The target was a DDE family transposase from Streptomycetaceae: MFAVELSFTVDRVGVPPSTETVEASVLRNGCGGRTRLEHLRVRRIAQAMFVVAFLAARTAGDASDFARRIGWQVSAELRHLQYIGQRVWTGDDF

The starting nanobody, numbered sequentially along its chain: QVQLQESGGGLVQAGGSLRLSCAASGNSITDYPVGWYRQAPGKEREFVAGIFLRFILYADSVKGRFTISRDNAKNTVYLQMNSLKPEDTAVYYCAARGFGETPRYWGQGTQVTVSS

Co-folded model of the target and the binder:
């Protein structure tokens, strides 16, 4: 199991999506393939939105690739939210 | 924000066990990734174990010997240390952080000394 943190910027103008809306979008886009989304937590901090996805994957690279695709799909699906990157958690992330 | 207090350190013989506690106040511990770190004299602080929700990670040097756990009702994270070795001697710190670039909140540290 891997933890991957997705980072988004939230537009200062307009009505950005709620954390619940982002969660639903990640769940919709987290289906299929060999990598499986087990659980997630969404948190907004100021003008950033973070998703920590818990992924059943063979390697960290597979987990990162899967998360990146979700990040782009979520950003394409939801207005006022721009995907900026992902990070697979290591000891430096606690 | 969150404040952390470690306890449970001490002197123990090799092969022995200790349980460290990291009691949190201010905020719920469930909202934070929490890690245990250790620092031996003359060495850099190193990661030992971390927990967030159902995700757990161990350093290779402690895997199979140490167990991290959380009690949400007591707002406390534990580190059960079994089969202790002299190289486990260090000051152990717990830390909590938010997401992104937020700084870690550190405890004061608790000394663990493993005699041969």
């Amino acid at each position: 199991m891997f933890a991957v943190e997705l980072s988004f910027t939230v537009d200062r103008v307009g009505v950005p999506p709620s954390t619940e809306t982002v969660e639903a979008s990640v769940l919709r886009n987290g289906c299929g393939g060999r990598t499986r989304l087990e659980h997630l937590r969404v948190r907004r901090i100021a003008q950033a939105m973070f998703v920590v996805a818990f992924l059943a994957a063979r390697t960290a690279g597979d987990a990162s690739d899967f998360a990146r695709r979700i990040g782009w799909q979520v950003s394409a699906e939801l207005r006022h939210l721009q995907y900026i990157g992902q990070r697979v958690w290591t000891g430096d992330d606690f | 924000q969150v404040q952390l207090q470690e306890s449970g350190g001490g002197l123990v013989q090799a092969g022995g066990s200790l349980r460290l506690s990291c009691a949190a106040s201010g905020n719920s511990i469930t909202d934070y990734p929490v890690g245990w770190y250790r620092q031996a004299p003359g060495k850099e602080r190193e990661f030992v174990a971390g927990i967030f929700l159902r995700f757990i990670l161990y350093a290779d040097s402690v895997k199979g010997r140490f167990t991290i756990s959380r009690d949400n009702a007591k707002n406390t994270v534990y580190l059960q240390m079994n089969s202790l070795k002299p190289e486990d001697t260090a000051v152990y710190y717990c830390a909590a952080r938010g997401f992104g670039e937020t700084p870690r909140y550190w405890g004061q540290g608790t000394q663990v000394t493993v005699s041969s």

Every structure and outcome here was computed, and none was measured.

The first step, G35Y in the binder's CDR1, made predicted affinity far lower. Gly35 had only grazed target Phe94, and with tyrosine there the model could not place the binder confidently. There was probably no room for a large ring, and the starting design remained the baseline.

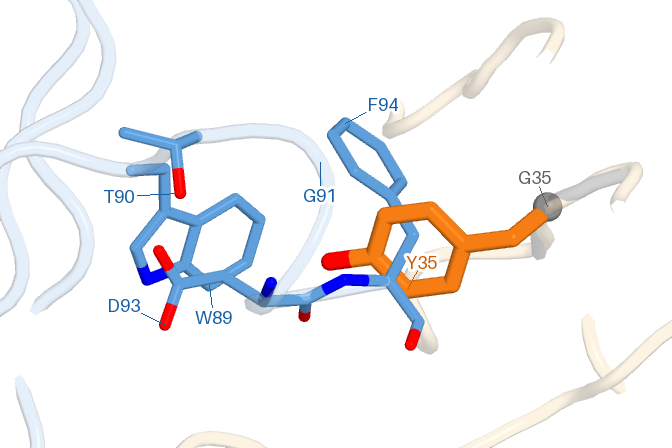
G35Y laid onto the earlier pose, with the old residue gray, the new side chain orange and target Trp89, Gly91 and Phe94 blue. Dashes in these pictures mark polar contacts in a single prediction; the description keeps to bonds found in a majority of the models.

F99Y, in CDR3, left the design less likely to bind, by the model. Tyrosine kept phenylalanine's contacts with target Arg43, Phe50 and Val52 and added Arg41, but binder Phe55 lost touch with target Trp89. The extra hydroxyl may have been awkward to accommodate in this partly hydrophobic patch.

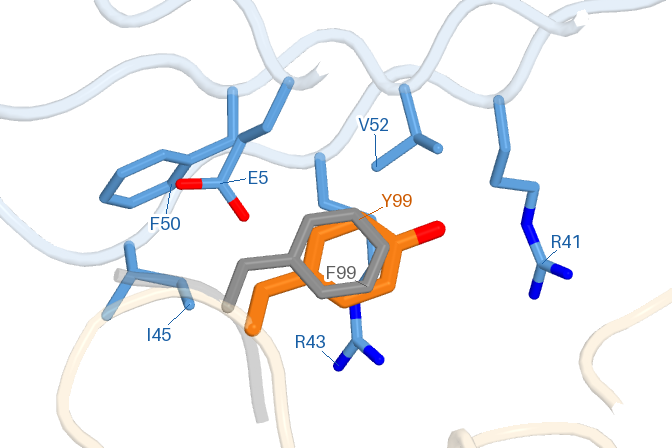
F99Y among target Arg41, Arg43, Phe50 and Val52.

Next door, G100R left predicted affinity about the same and was not kept. Glycine had brushed target Glu5, Phe50 and Arg87, whereas arginine put a positive charge near Arg87. Binder Arg97 ceased to crowd that same residue, so one repulsion may simply have replaced another.

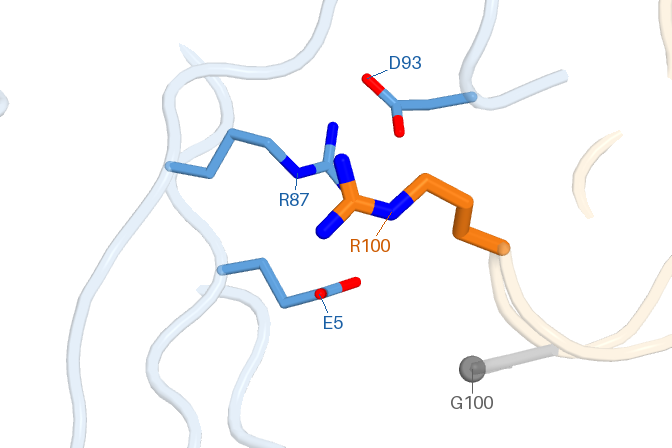
G100R near target Glu5, Arg87 and Asp93, with the old binder laid onto the new pose.

Predicted affinity was lower with F52L, in CDR2. The ring had rested against target Arg41, Val52, Phe54 and Trp89, while leucine reached only the last two. Binder Asp31 also lost its backbone hydrogen bond to target Arg43. Leucine is hydrophobic too, which suggested that the ring's breadth mattered.

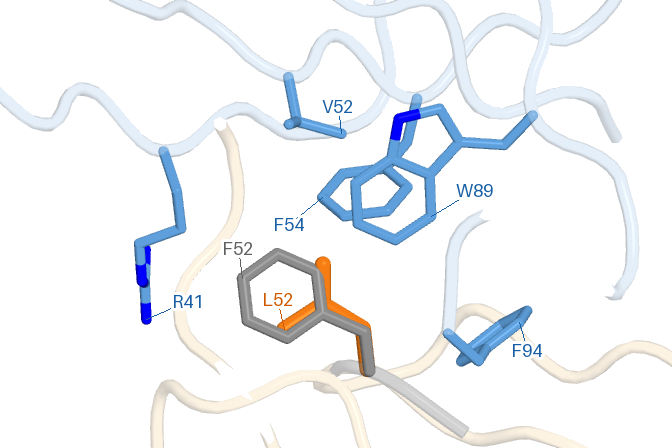
F52L facing target Arg41, Val52, Phe54 and Trp89.

The next step combined R54T in CDR2 with R97K, F99W and R104Y in CDR3, and the model rated binding far less likely. Thr54 gave up arginine's contacts with target His39 and Phe54, and Lys97 lacked the hydrogen bond to the backbone of target Asp92. Trp99 spread over more of the target, while Tyr104 preserved its predecessor's contacts. No single mutation could be blamed.

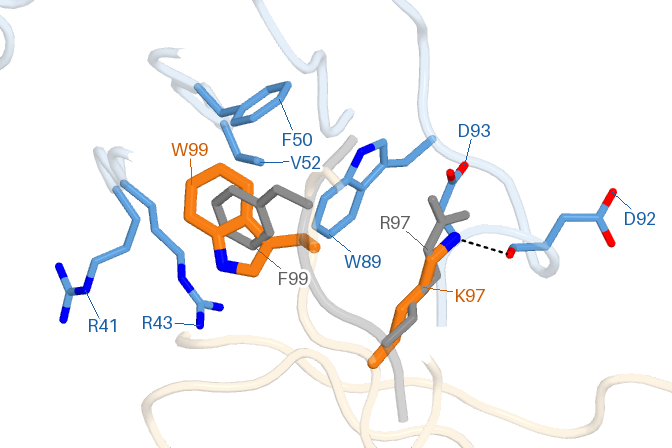
F99W and R97K with target Arg41, Arg43, Trp89, Asp92 and Asp93.

F52S gave a far lower predicted affinity. Serine removed the ring that had covered target Arg41, Val52, Phe54 and Trp89, and no reliable binding arrangement emerged. A small polar side chain presumably left too much of this surface uncovered.

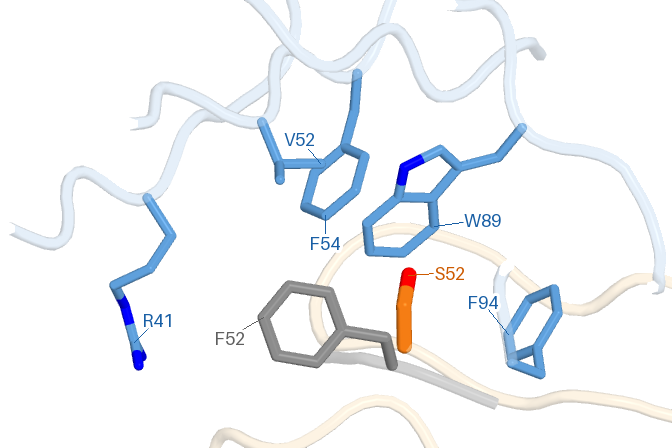
F52S laid onto the earlier pose beside target Arg41, Val52, Phe54 and Trp89.

Together, G50A, I51Y and F55L in CDR2 and F99V in CDR3 made binding far less likely, by the model. Binder Gly50 and Ile51 had only skimmed target Phe94, whereas the two replaced phenylalanines had made broad contacts. Added bulk or lost aromatic surface could have been responsible, but the modelled complex was too uncertain to tell.

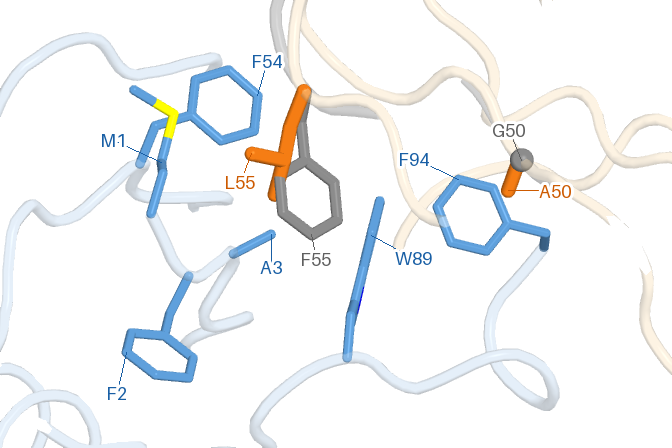
F55L and G50A laid onto the earlier pose near target Met1, Phe54, Trp89 and Phe94.

With F99Q, predicted affinity was essentially unchanged. Glutamine gave up the ring's packing against target Arg43, Phe50 and Val52 and lay only loosely by Arg43 and Ile45. The contacts did not explain this tolerance, but the ring was apparently dispensable. The starting design was still the baseline.

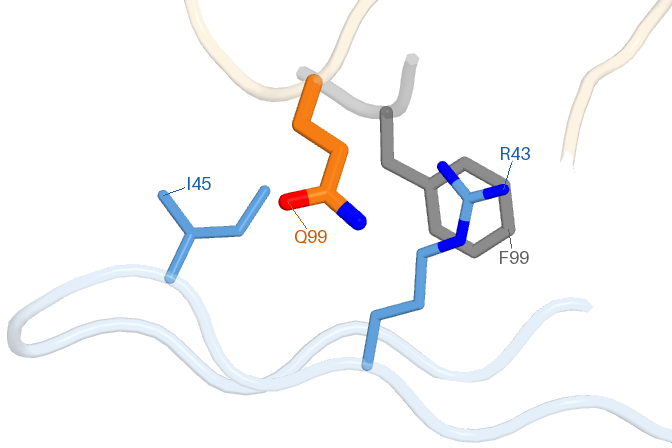
F99Q near target Arg43 and Ile45, with the old binder laid onto the new pose.

R54P, in CDR2, gave a higher predicted affinity and became the baseline. Proline kept arginine's contacts with target His39 and Phe54 and added Met1. Elsewhere, binder Gly100 gained a backbone hydrogen bond to target Arg87, while binder Leu53 stopped leaning on target Arg41 and Phe54. Proline restricts backbone rotation and may have steadied the loop. Removing a positive charge near an arginine-rich surface could also have helped.

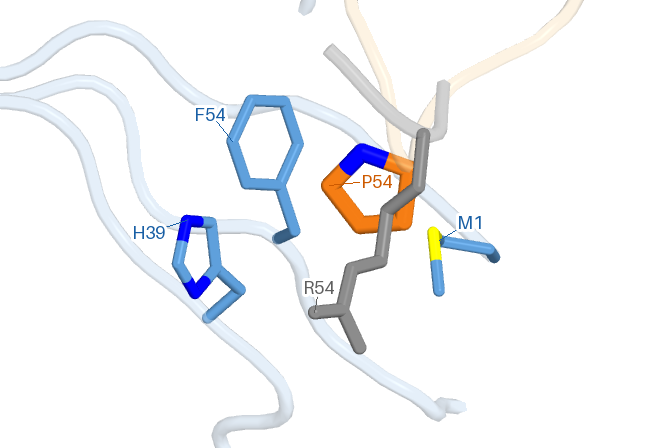
R54P against target Met1, His39 and Phe54.

On this baseline, the CDR2 mutation L57A made the design far less likely to bind, by the model. Leucine had spanned target Thr90 and Phe94, and alanine reached only Phe94. Binder Tyr37 and Phe55 also lost packing against target Phe94 and Phe2, respectively, suggesting that leucine supported the surrounding interface.

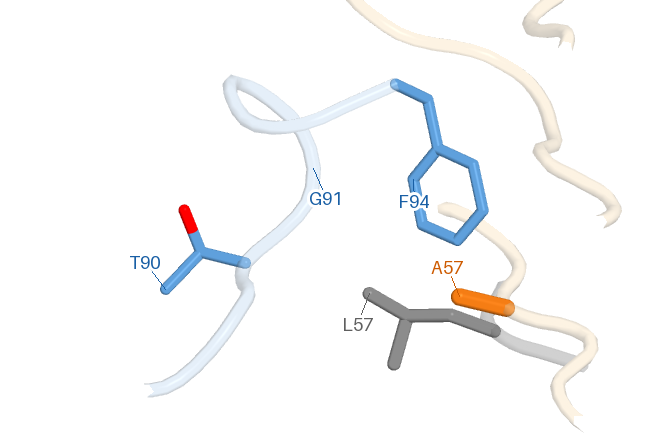
L57A beside target Thr90, Gly91 and Phe94.

Predicted affinity was far lower after F55I, also in CDR2. Phenylalanine had touched the target's first three residues along with its Phe54, Trp89 and Phe94. Isoleucine retained only Met1 and Phe54, probably because a shorter, branched side chain could not span this aromatic cluster.

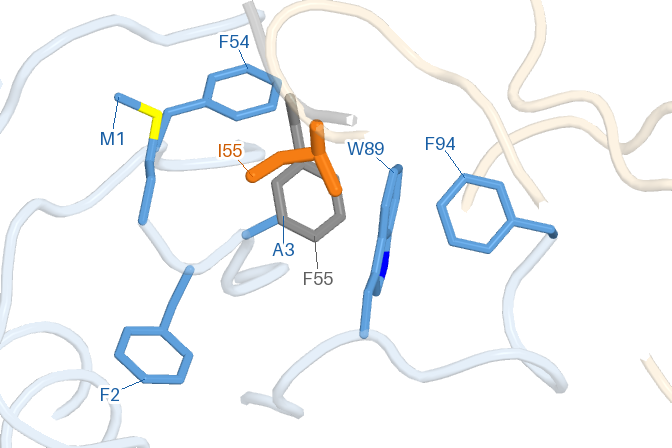
F55I among target Met1, Phe2, Ala3, Phe54, Trp89 and Phe94.

F99K made binding far less likely, according to the model. Lysine traded the ring's packing for glancing contact with target Arg43 and Ile45, and binder Tyr37 and Arg97 lost packing against target Phe94 and Asp93, respectively. Glutamine had shed the ring harmlessly on the earlier baseline, so a positive charge beside target Arg43 was the likelier problem.

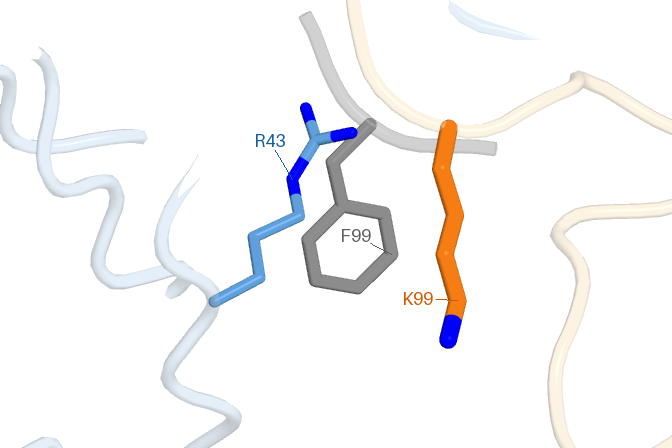
F99K near target Arg43, with the old binder laid onto the new pose.

With F52Y, predicted affinity was higher, and the mutation joined R54P in the baseline. Here phenylalanine had contacted target Arg41, Phe54 and Trp89, and tyrosine reached Val52 as well. Fuller coverage may have helped, although binder Pro54 lost target Met1 and binder Gly100 lost its backbone hydrogen bonds to the target, so the contacts were only a partial explanation.

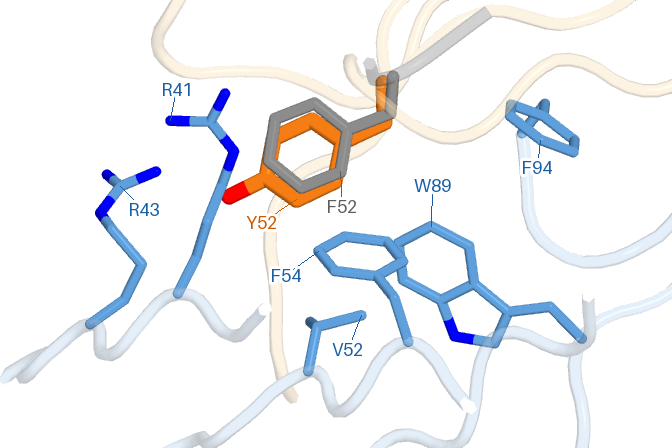
F52Y facing target Arg41, Val52, Phe54 and Trp89.

A step combining P33A in CDR1, L53V in CDR2, and F99L and R104S in CDR3 made the design more likely to bind, by the model, and all four were carried forward. Ala33 still met target Trp89 and Phe94, and Val53 kept a backbone hydrogen bond to target Arg41. Leu99 covered much of the ring's patch and added a backbone hydrogen bond to target Arg43. Of arginine's contacts with target Asp92 and Phe94, Ser104 retained only the hydrogen bond to the Phe94 backbone.

Meanwhile, target Arg43 lost its bond to binder Asp31 but formed a salt bridge with binder Glu101. CDR3 may have settled into a better fit, though no mutation could be credited alone.

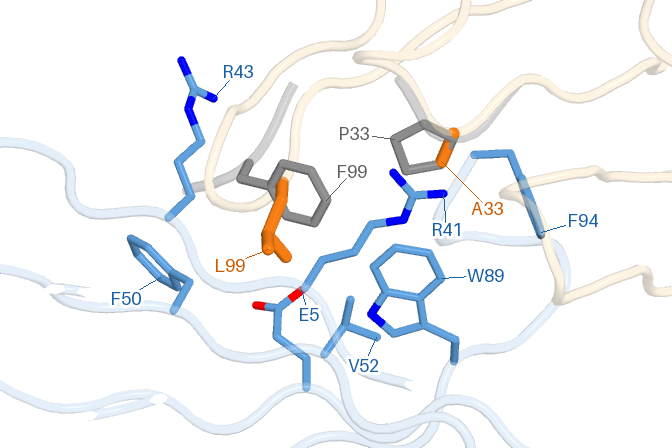
F99L and P33A with target Arg43, Phe50, Trp89 and Phe94, the old binder laid onto the new pose.

S104L then made predicted affinity far lower. Leucine lay against target Phe94 but lacked serine's hydrogen bond to its backbone. Arginine and tyrosine had both made that bond too, suggesting that hydrophobic contact was a poor substitute for a donor here.

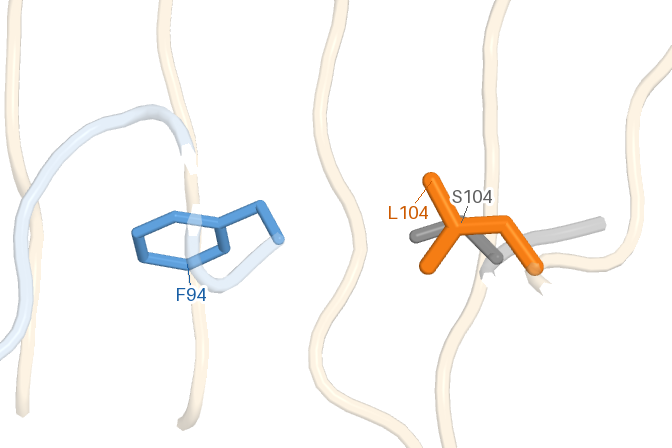
S104L beside target Phe94.

The reversal Y52F left the design about as likely to bind, by the model, and tyrosine stayed. Both rings contacted target Arg41, Val52, Phe54 and Trp89. Tyrosine's earlier advantage thus seemed to depend on its surroundings, perhaps fading because phenylalanine now reached Val52 too.

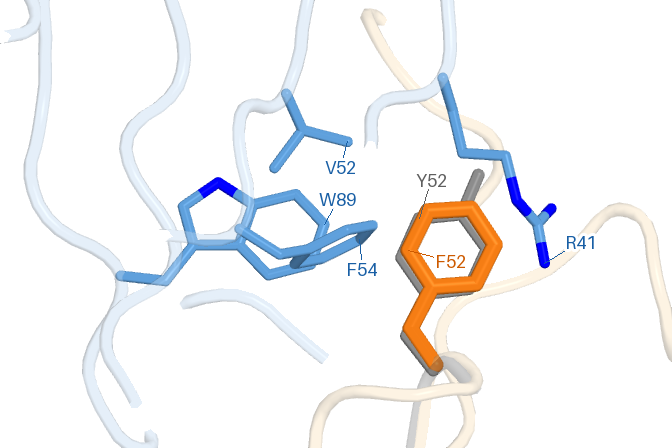
Y52F against target Arg41, Val52, Phe54 and Trp89.

Predicted affinity was lower with Y52S. Serine hydrogen-bonded to target Arg41 and still touched Phe54 and Trp89, but lost the ring's packing against Arg41 and Val52. The penalty was milder than for F52S, possibly because the rest of this interface held the binder in place better.

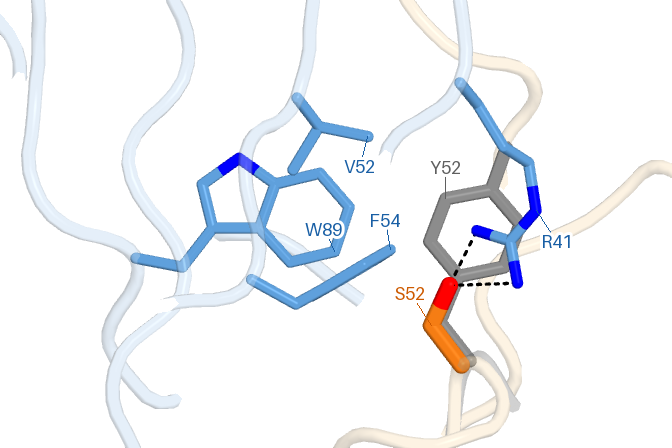
Y52S near target Arg41, Val52, Phe54 and Trp89.

E101F, in CDR3, left the design far less likely to bind, by the model. Glutamate had lain along target Arg43 and paired with its charge, whereas phenylalanine found no lasting partner. Binder Leu99 also lost its backbone hydrogen bond to Arg43, so the salt bridge may have anchored this stretch of the loop.

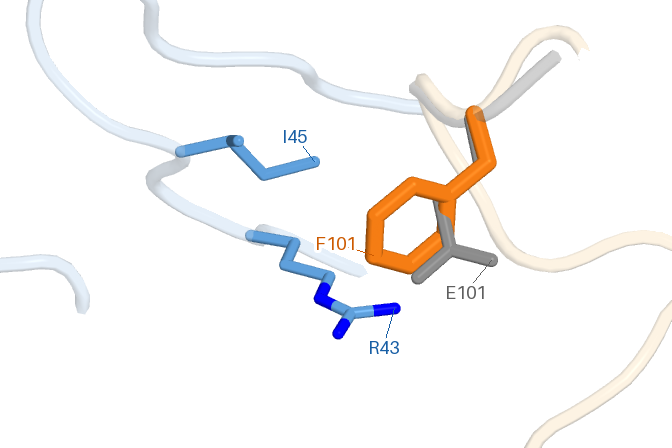
E101F with target Arg43 and Ile45.

The best design overall carried P33A, F52Y, L53V, R54P, F99L and R104S. Its predicted affinity was far higher than the starting design's, and its interface was modelled with confidence.

Its sequence was: QVQLQESGGGLVQAGGSLRLSCAASGNSITDYAVGWYRQAPGKEREFVAGIYVPFILYADSVKGRFTISRDNAKNTVYLQMNSLKPEDTAVYYCAARGLGETPSYWGQGTQVTVSS

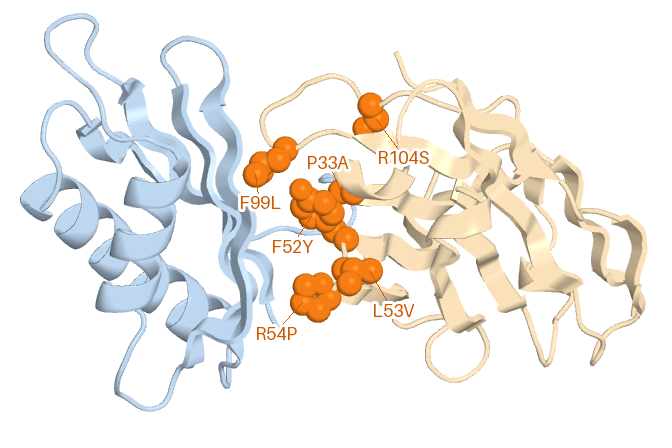
The final complex, with the target pale blue, the binder pale orange and the side chains that differ from the start as orange spheres.

For this target, the predictions favored broad hydrophobic coverage of its Val52, Phe54, Trp89 and Phe94. In the binder, that meant an aromatic ring at 52, proline at 54, phenylalanine at 55 and leucine at 57, with the unvaried framework residues Tyr37 and Phe47 also meeting target Phe94. In CDR3, they favored glutamate at 101 to pair with target Arg43 and a hydrogen-bond donor at 104 for the backbone of target Phe94. Binder position 99 accepted phenylalanine, glutamine or, alongside other mutations, leucine. The predictions disfavored lysine or tyrosine at 99, a bulky residue at 35, smaller side chains in place of the rings at 52 and 55 or the leucine at 57, and hydrophobic replacements at 101 or 104.